# Mutations in a minibinder against a CHRD domain-containing protein

The target is a CHRD domain-containing protein from Hyphomicrobiales.

Target sequence: MNKTVIAVFALGAVAFTGSASAEKLKATLDAKSEVPATTSSGTGTADLDYDAASKKLSWKLSYSGLSGPATAAHFHGPAETGKNAGVAVPIPGAANSPVEGSATLTDAQASDLLAGKLYVNIHTAANPGGEIRGQVTK

Starting binder sequence: RIENLNEIERFFAQEMYNWYKALKASGKGPVDDEVLKKVFEIWKDEYKGFPDLKITFEEVKEVIRRKLQ

Co-folded model of the target and the binder:
């Protein structure tokens, strides 16, 4: 009576290495990546989640070692390394580290994000144009 | 007028105030209108992708004055 044949071939698990995750992105912020480069000892990281269905970008931005209080942080684009662009997405509350937030991207901003043409930076009083910067990559 | 700023204008003015505060705290040098206007023009250019950002320098100064009270 107990003939239990279990079909075990229904594996729906998709495992990816970090480089294969299309919804996870990151940035490493440093002074040398600013344009112009700064002499700051500051560093930072951004951990990002992007939901393509909703175009919602979520972030956790952490930083330390800045020349003074952070006065602003933004995502900028479109720009590649070595080029500046205007503000794409402001980051409210950046005076505190870590800072978390989210925004819904426009179609253009989402395209720029996925093309690696957004960067994040942090501004200070000594560096009103930006103290540390990092490109957003997968 | 400043009681009717839109969301991006309020955010921009808050960033200007944060910068002003941080610069004042960092040193003894004056933060006069010339310095403040220079930073205002730089940051307004960075926000040129936001056409609804129409706040003027005089309005930013008024926001800063109110926050210092």
């Amino acid at each position: 009576m107990n003939k239990t044949v279990i079909a075990v071939f229904a594996l729906g698990a998709v495992a990816f290495t970090g480089s294969a995750s299309a919804e996870k992105l990151k940035a490493t912020l440093d002074a040398k990546s600013e344009v112009p480069a700064t002499t700051s000892s500051g560093t930072g990281t951004a951990d990002l989640d992007y939901d393509a269905a909703s175009k919602k970008l979520s972030w956790k931005l952490s930083y330390s070692g800045l020349s003074g209080p952070a006065t602003a942080a933004h995502f900028h684009g479109p720009a590649e390394t070595g080029k500046n662009a205007g503000v794409a997405v402001p980051i409210p509350g950046a005076a505190n580290s870590p800072v978390e937030g989210s925004a819904t991207l426009t179609d253009a901003q989402a395209s720029d994000l996925l093309a690696g043409k957004l960067y994040v930076n942090i501004h200070t009083a000594a560096n009103p144009g930006g103290e540390i910067r990092g490109q957003v990559t997968k | 007028r400043i009681e009717n700023l839109n969301e991006i204008e309020r955010f921009f003015a808050q960033e200007m105030y944060n910068w002003y505060k941080a610069l004042k705290a960092s040193g003894k040098g004056p933060v006069d209108d010339e310095v403040l206007k220079k930073v205002f023009e730089i940051w307004k250019d960075e926000y040129k992708g936001f056409p609804d950002l129409k706040i003027t320098f005089e309005e930013v100064k008024e926001v800063i004055r109110r926050k210092l009270q």

All structures and effects on binding described here are computed predictions, not laboratory measurements.

## N18T

The starting binder serves as the current lead. In its first helix, Asn18 rests against target Thr71 and is changed to threonine. For binding to the target, N18T is predicted to be neutral. Threonine keeps the contact, which suggests that either small polar side chain suits this spot.

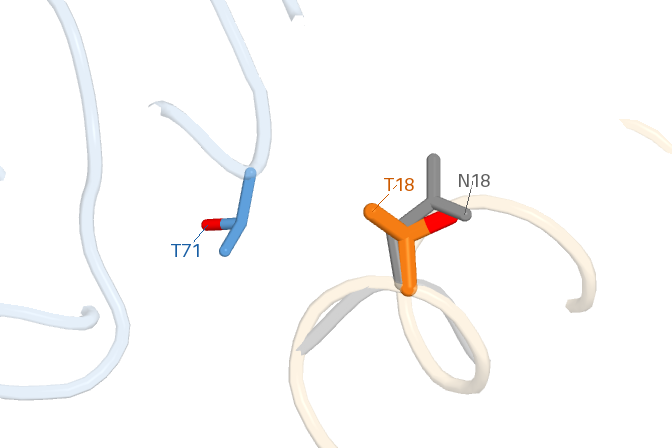
N18T beside target Thr71, with the old side chain in gray, the new one in orange and the target's residues in blue. Here and below, any dashes link polar atoms that lie close in one sampled model; the text follows the consensus of the predictions, so the two can differ.

## Y47I

Tyr47, in the binder's second helix, hydrogen-bonds to target His74 and lies against target Val87. For this binder, Y47I is expected to hinder binding severely. No reliable bound arrangement emerges, so the cause is uncertain, but isoleucine lacks both the aromatic ring and the hydroxyl of tyrosine.

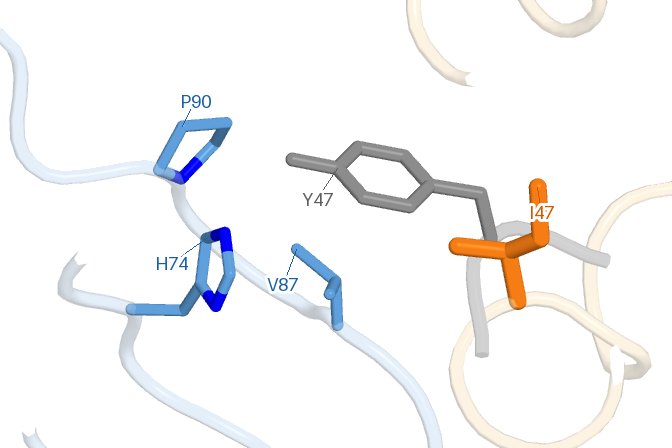
Y47I with target His74, Val87 and Pro90.

## Y47L

Leucine next replaces the same tyrosine, the partner of target His74 and Val87. With Y47L, predicted affinity falls far below that of the current lead. Again the binder cannot be placed with confidence, suggesting that an aliphatic side chain is insufficient wherever it branches.

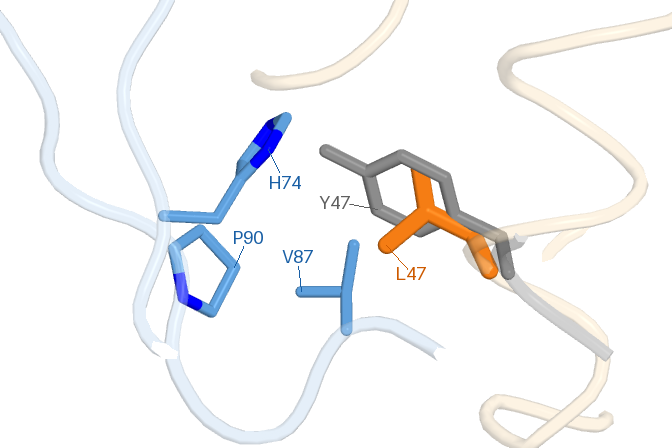
Y47L with target His74, Val87 and Pro90.

## E15N

Binder Glu15, in the first helix, contacts target Ala72 and His74 and hydrogen-bonds to the histidine. Modelled affinity for E15N is compromised. Asparagine retains Ala72 but loses His74, while binder Phe50 gains contact with target Pro90. The shorter amide may fit poorly, taking up room without reproducing glutamate's packing.

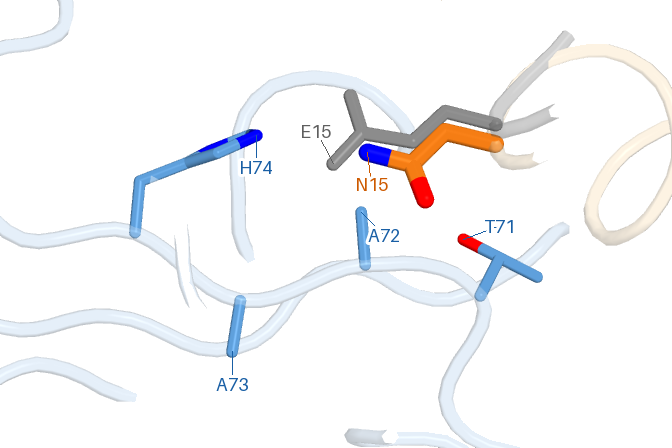
E15N with target Thr71, Ala72, Ala73 and His74.

## L23Q

Leu23, late in the binder's first helix, leans on target Ala125. The computed effect of L23Q on binding is neutral. Glutamine only grazes Ala125, and binder Tyr47 adds packing against target His74. The leucine's hydrophobic contact appears to contribute little.

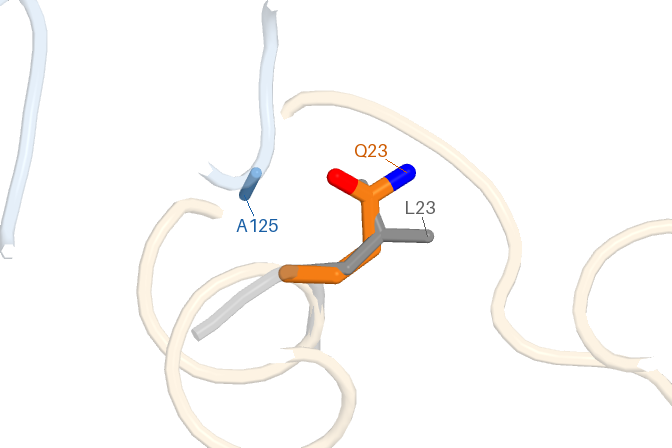
L23Q beside target Ala125.

## A22W

Binder Ala22, in the first helix, lies just within reach of target Thr71 and Ala125. In this design, A22W is predicted to hinder binding. Tryptophan makes fuller contact, against target Pro69 and Thr71, so the contacts do not explain the loss. Its bulk may disturb how the helix sits.

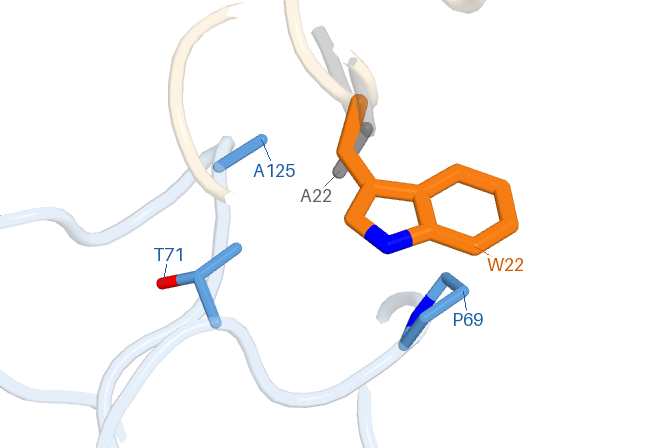
A22W with target Pro69, Thr71 and Ala125.

## E15L

This design puts leucine in place of binder Glu15, which touches target Ala72 and bonds to His74. With E15L, computed affinity decreases relative to the current lead. Leucine keeps only Ala72, although binder Tyr47 and Phe50 gain packing against target His74 and Pro90, respectively. Like asparagine, leucine branches closer to the backbone than glutamate does, a shape that may be awkward here.

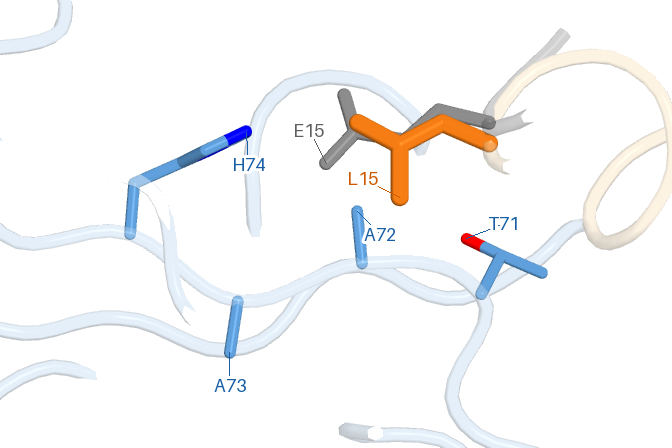
E15L with target Thr71, Ala72, Ala73 and His74.

## I42F

Ile42, in the binder's second helix, has no consistent contact with the target. Predicted affinity for I42F is improved, and this design becomes the current lead. Phenylalanine reaches target Gly129, while binder Phe50 meets target Pro90. Glycine leaves the loop backbone exposed, plausibly offering a surface for a flat ring that extends farther than isoleucine.

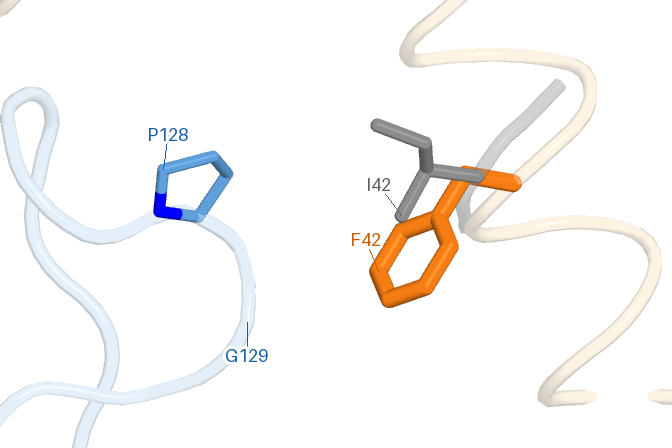
I42F with target Pro128 and Gly129.

## E15S

With I42F in place, serine replaces binder Glu15, still the partner of target Ala72 and His74. For binding to the target, E15S is modelled as neutral, and the lead keeps glutamate. Serine merely brushes target Thr71 and Ala72, while binder Phe11 settles against target His74 and binder Ala22 against target Pro69. The glutamate's hydrogen bond thus seems dispensable, perhaps because a very small residue lets the helix settle differently.

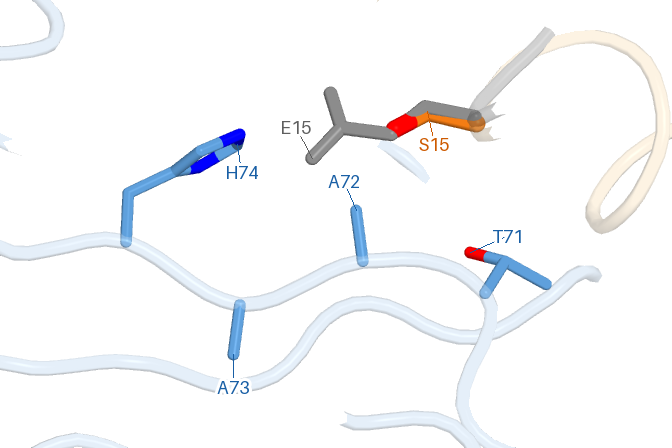
E15S with target Thr71, Ala72, Ala73 and His74.

## W19M

Trp19, in the binder's first helix, contacts target Thr71 and Ala125 and hydrogen-bonds to the Ala125 backbone. For this binder, W19M is predicted to help binding greatly, and it joins I42F in the current lead.

Methionine keeps only the Thr71 contact, and binder Phe50 leaves target Pro90. However, binder Asn18 gains a hydrogen bond to the target's Thr71 backbone, and binder Phe42 now meets target Pro128. A slim, flexible side chain probably permits a closer fit than the rigid indole does.

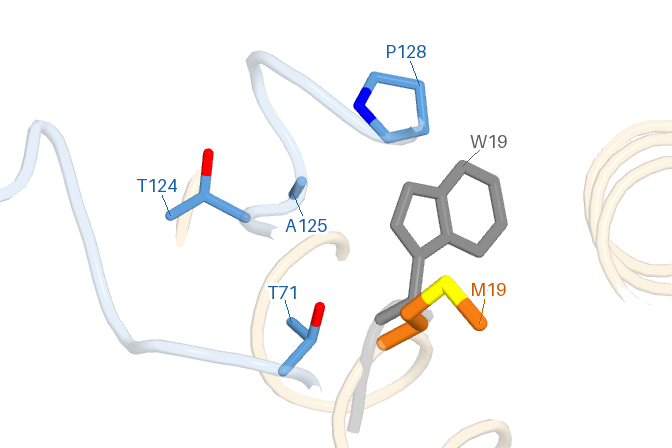
W19M with target Thr71, Thr124, Ala125 and Pro128.

## W43K

Binder Trp43, in the second helix, bonds to the target's Pro128 backbone in the starting design, but in the current lead it lies against target Ala72, His74 and His123. With W43K, expected affinity increases, and the mutation is carried forward. Lysine scarcely reaches Ala72 and His74, while binder Met19 gains contact with target Ala125 and Pro128. The benefit likely comes from removing bulk more than from adding charge.

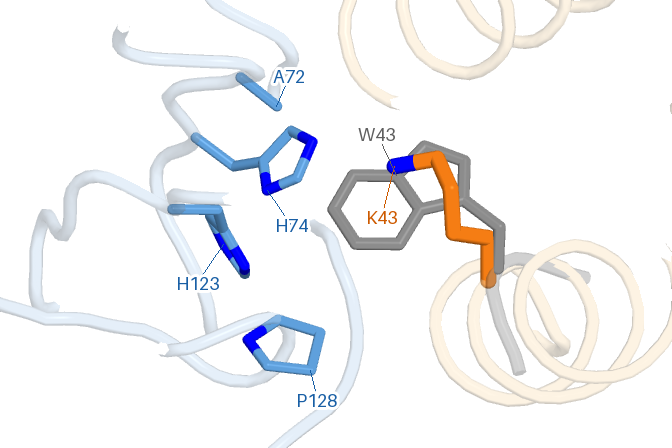
W43K with target Ala72, His74, His123 and Pro128.

## D52H

Asp52, in a binder loop, forms a hydrogen bond with target Thr4. Predicted affinity for D52H is essentially unaltered, so the current lead stands. Histidine makes no lasting contact, suggesting that this peripheral bond is worth little, as is common where water competes.

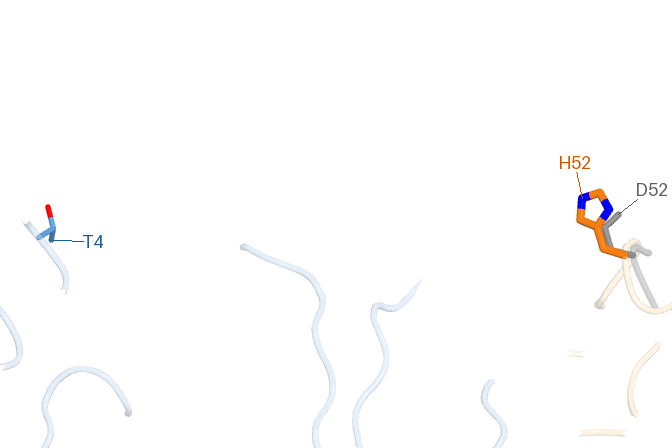
D52H beside target Thr4.

## E7V

Glu7, early in the binder's first helix, skims target Ala7 and Phe9. For binding to the target, E7V is computed to be neutral and is not retained. Valine finds no stable partner and may be too short to use these hydrophobic neighbours.

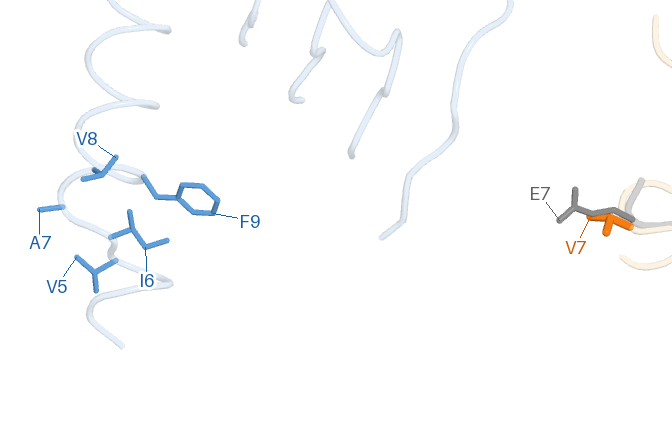
E7V with the target segment from Val5 to Phe9.

## E15N on I42F/W19M/W43K

Asparagine again replaces binder Glu15, which in the current lead still contacts target Ala72 and bonds to His74. Here E15N is predicted to hinder binding. Asparagine keeps Ala72 and the hydrogen bond but no longer packs against His74, which binder Phe11 now touches. Binder Ile8 and Tyr47 both lose target Pro90. Since the bond survives, side-chain fit is the likelier explanation.

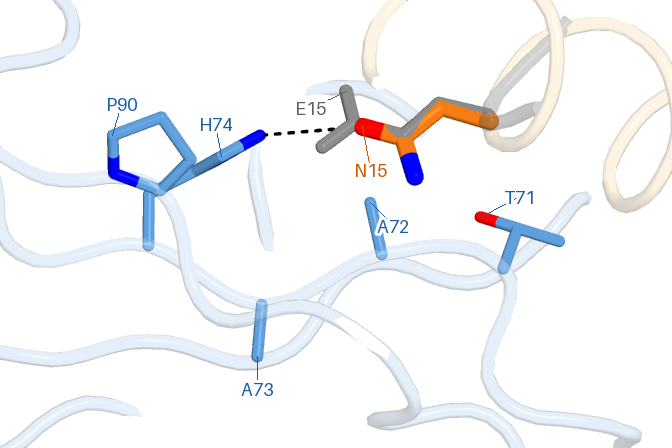
E15N with target Thr71, Ala72, Ala73, His74 and Pro90.

## Y47V

Binder Tyr47 now lies against target Val87 and Pro90 while bonding to His74. With Y47V, modelled affinity drops sharply relative to the current lead. Valine holds only Val87. As with isoleucine and leucine, the probable deficit is the long aromatic side chain that combines hydrophobic packing with a hydroxyl for the histidine.

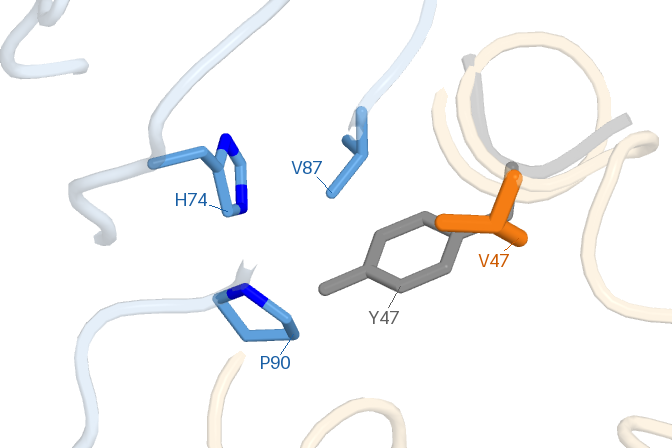
Y47V with target His74, Val87 and Pro90.

## F11Y

Phe11, in the binder's first helix, rests on target Pro90 and Pro92. Expected affinity for F11Y is about the same, and phenylalanine stays. Tyrosine preserves those contacts, consistent with the ring providing the packing against proline and the hydroxyl adding little.

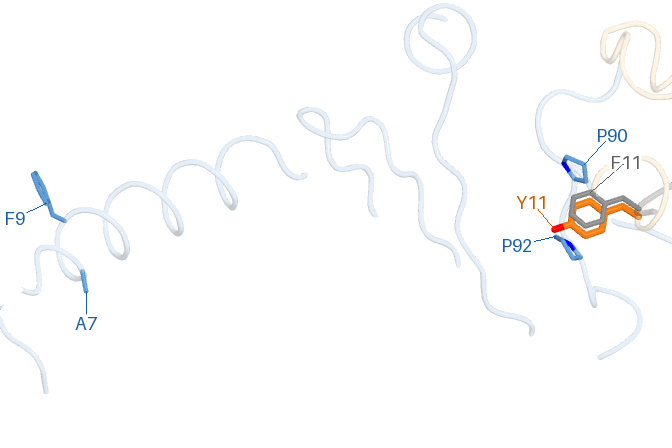
F11Y with target Ala7, Phe9, Pro90 and Pro92.

## E7R

This design reverses the charge of binder Glu7, at the fringe of target Ala7 and Phe9. The predicted effect of E7R on binding is neutral, leaving the current lead unchanged. Arginine forms no persistent contact, so charge seems unimportant at this position.

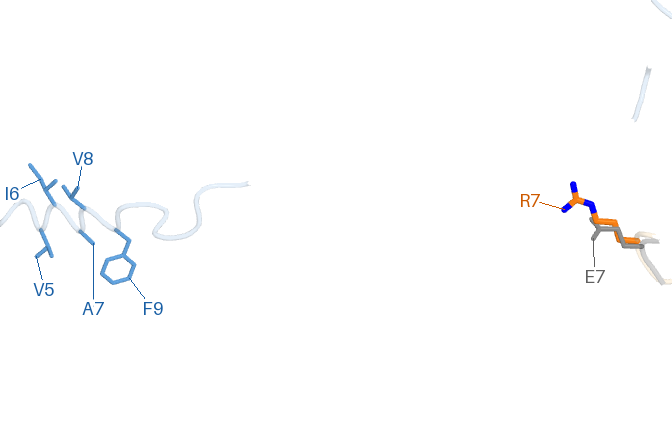
E7R with the target segment from Val5 to Phe9.

## K43I

Binder Lys43 makes only glancing contact with target Ala72 and His74. For this binder, K43I is modelled as binding-neutral, and lysine is kept. Isoleucine does not steadily engage the target, and packing is lost between binder Glu15 and target His74 and between binder Tyr47 and target Pro90. The tie supports the inference that being smaller than tryptophan matters more than charge.

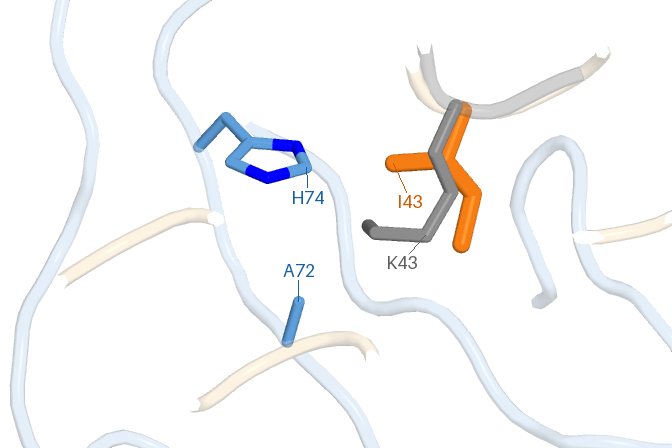
K43I with target Ala72 and His74.

## I42F/W19M/W43K

The best design overall carries I42F/W19M/W43K. It is predicted to bind far better than the starting binder, and its interface is modelled with confidence.

Final binder sequence: RIENLNEIERFFAQEMYNMYKALKASGKGPVDDEVLKKVFEFKKDEYKGFPDLKITFEEVKEVIRRKLQ

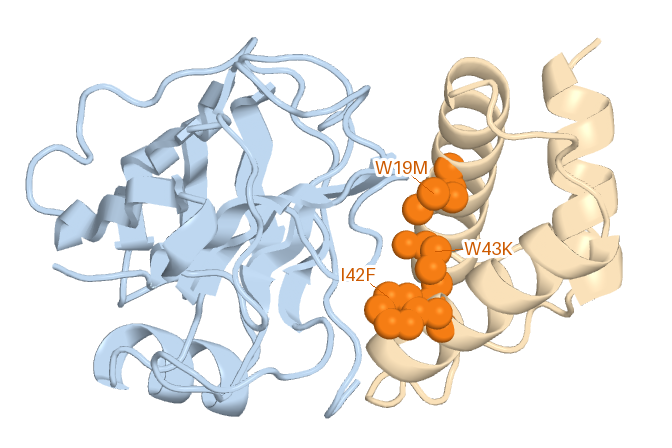
The final complex, with the target in pale blue, the binder in pale orange and the I42F/W19M/W43K side chains as orange spheres.

## What the target wants from a binder

The predictions most strongly favor keeping tyrosine at binder position 47, where it bonds to target His74 and covers Val87 and Pro90. They also favor phenylalanine at 42, against target Pro128 and Gly129, and flexible methionine at 19, among target Thr71, Ala125 and Pro128. Either phenylalanine or tyrosine serves at 11, over target Pro90 and Pro92. Position 15 accepts glutamate or, where tested, serine, and position 43 accepts lysine or isoleucine. Binder Ile8, Phe50 and the Glu46 backbone also meet the target around Val87 and Pro90, although no mutation tests their importance.

Binder positions 7, 18, 23 and 52 tolerate the substitutions tried. The predictions disfavor aliphatic residues at 47, asparagine or leucine at 15, and tryptophan at 19, 22 or 43, where a large ring makes contacts of its own but may keep the rest of the binder from fitting well.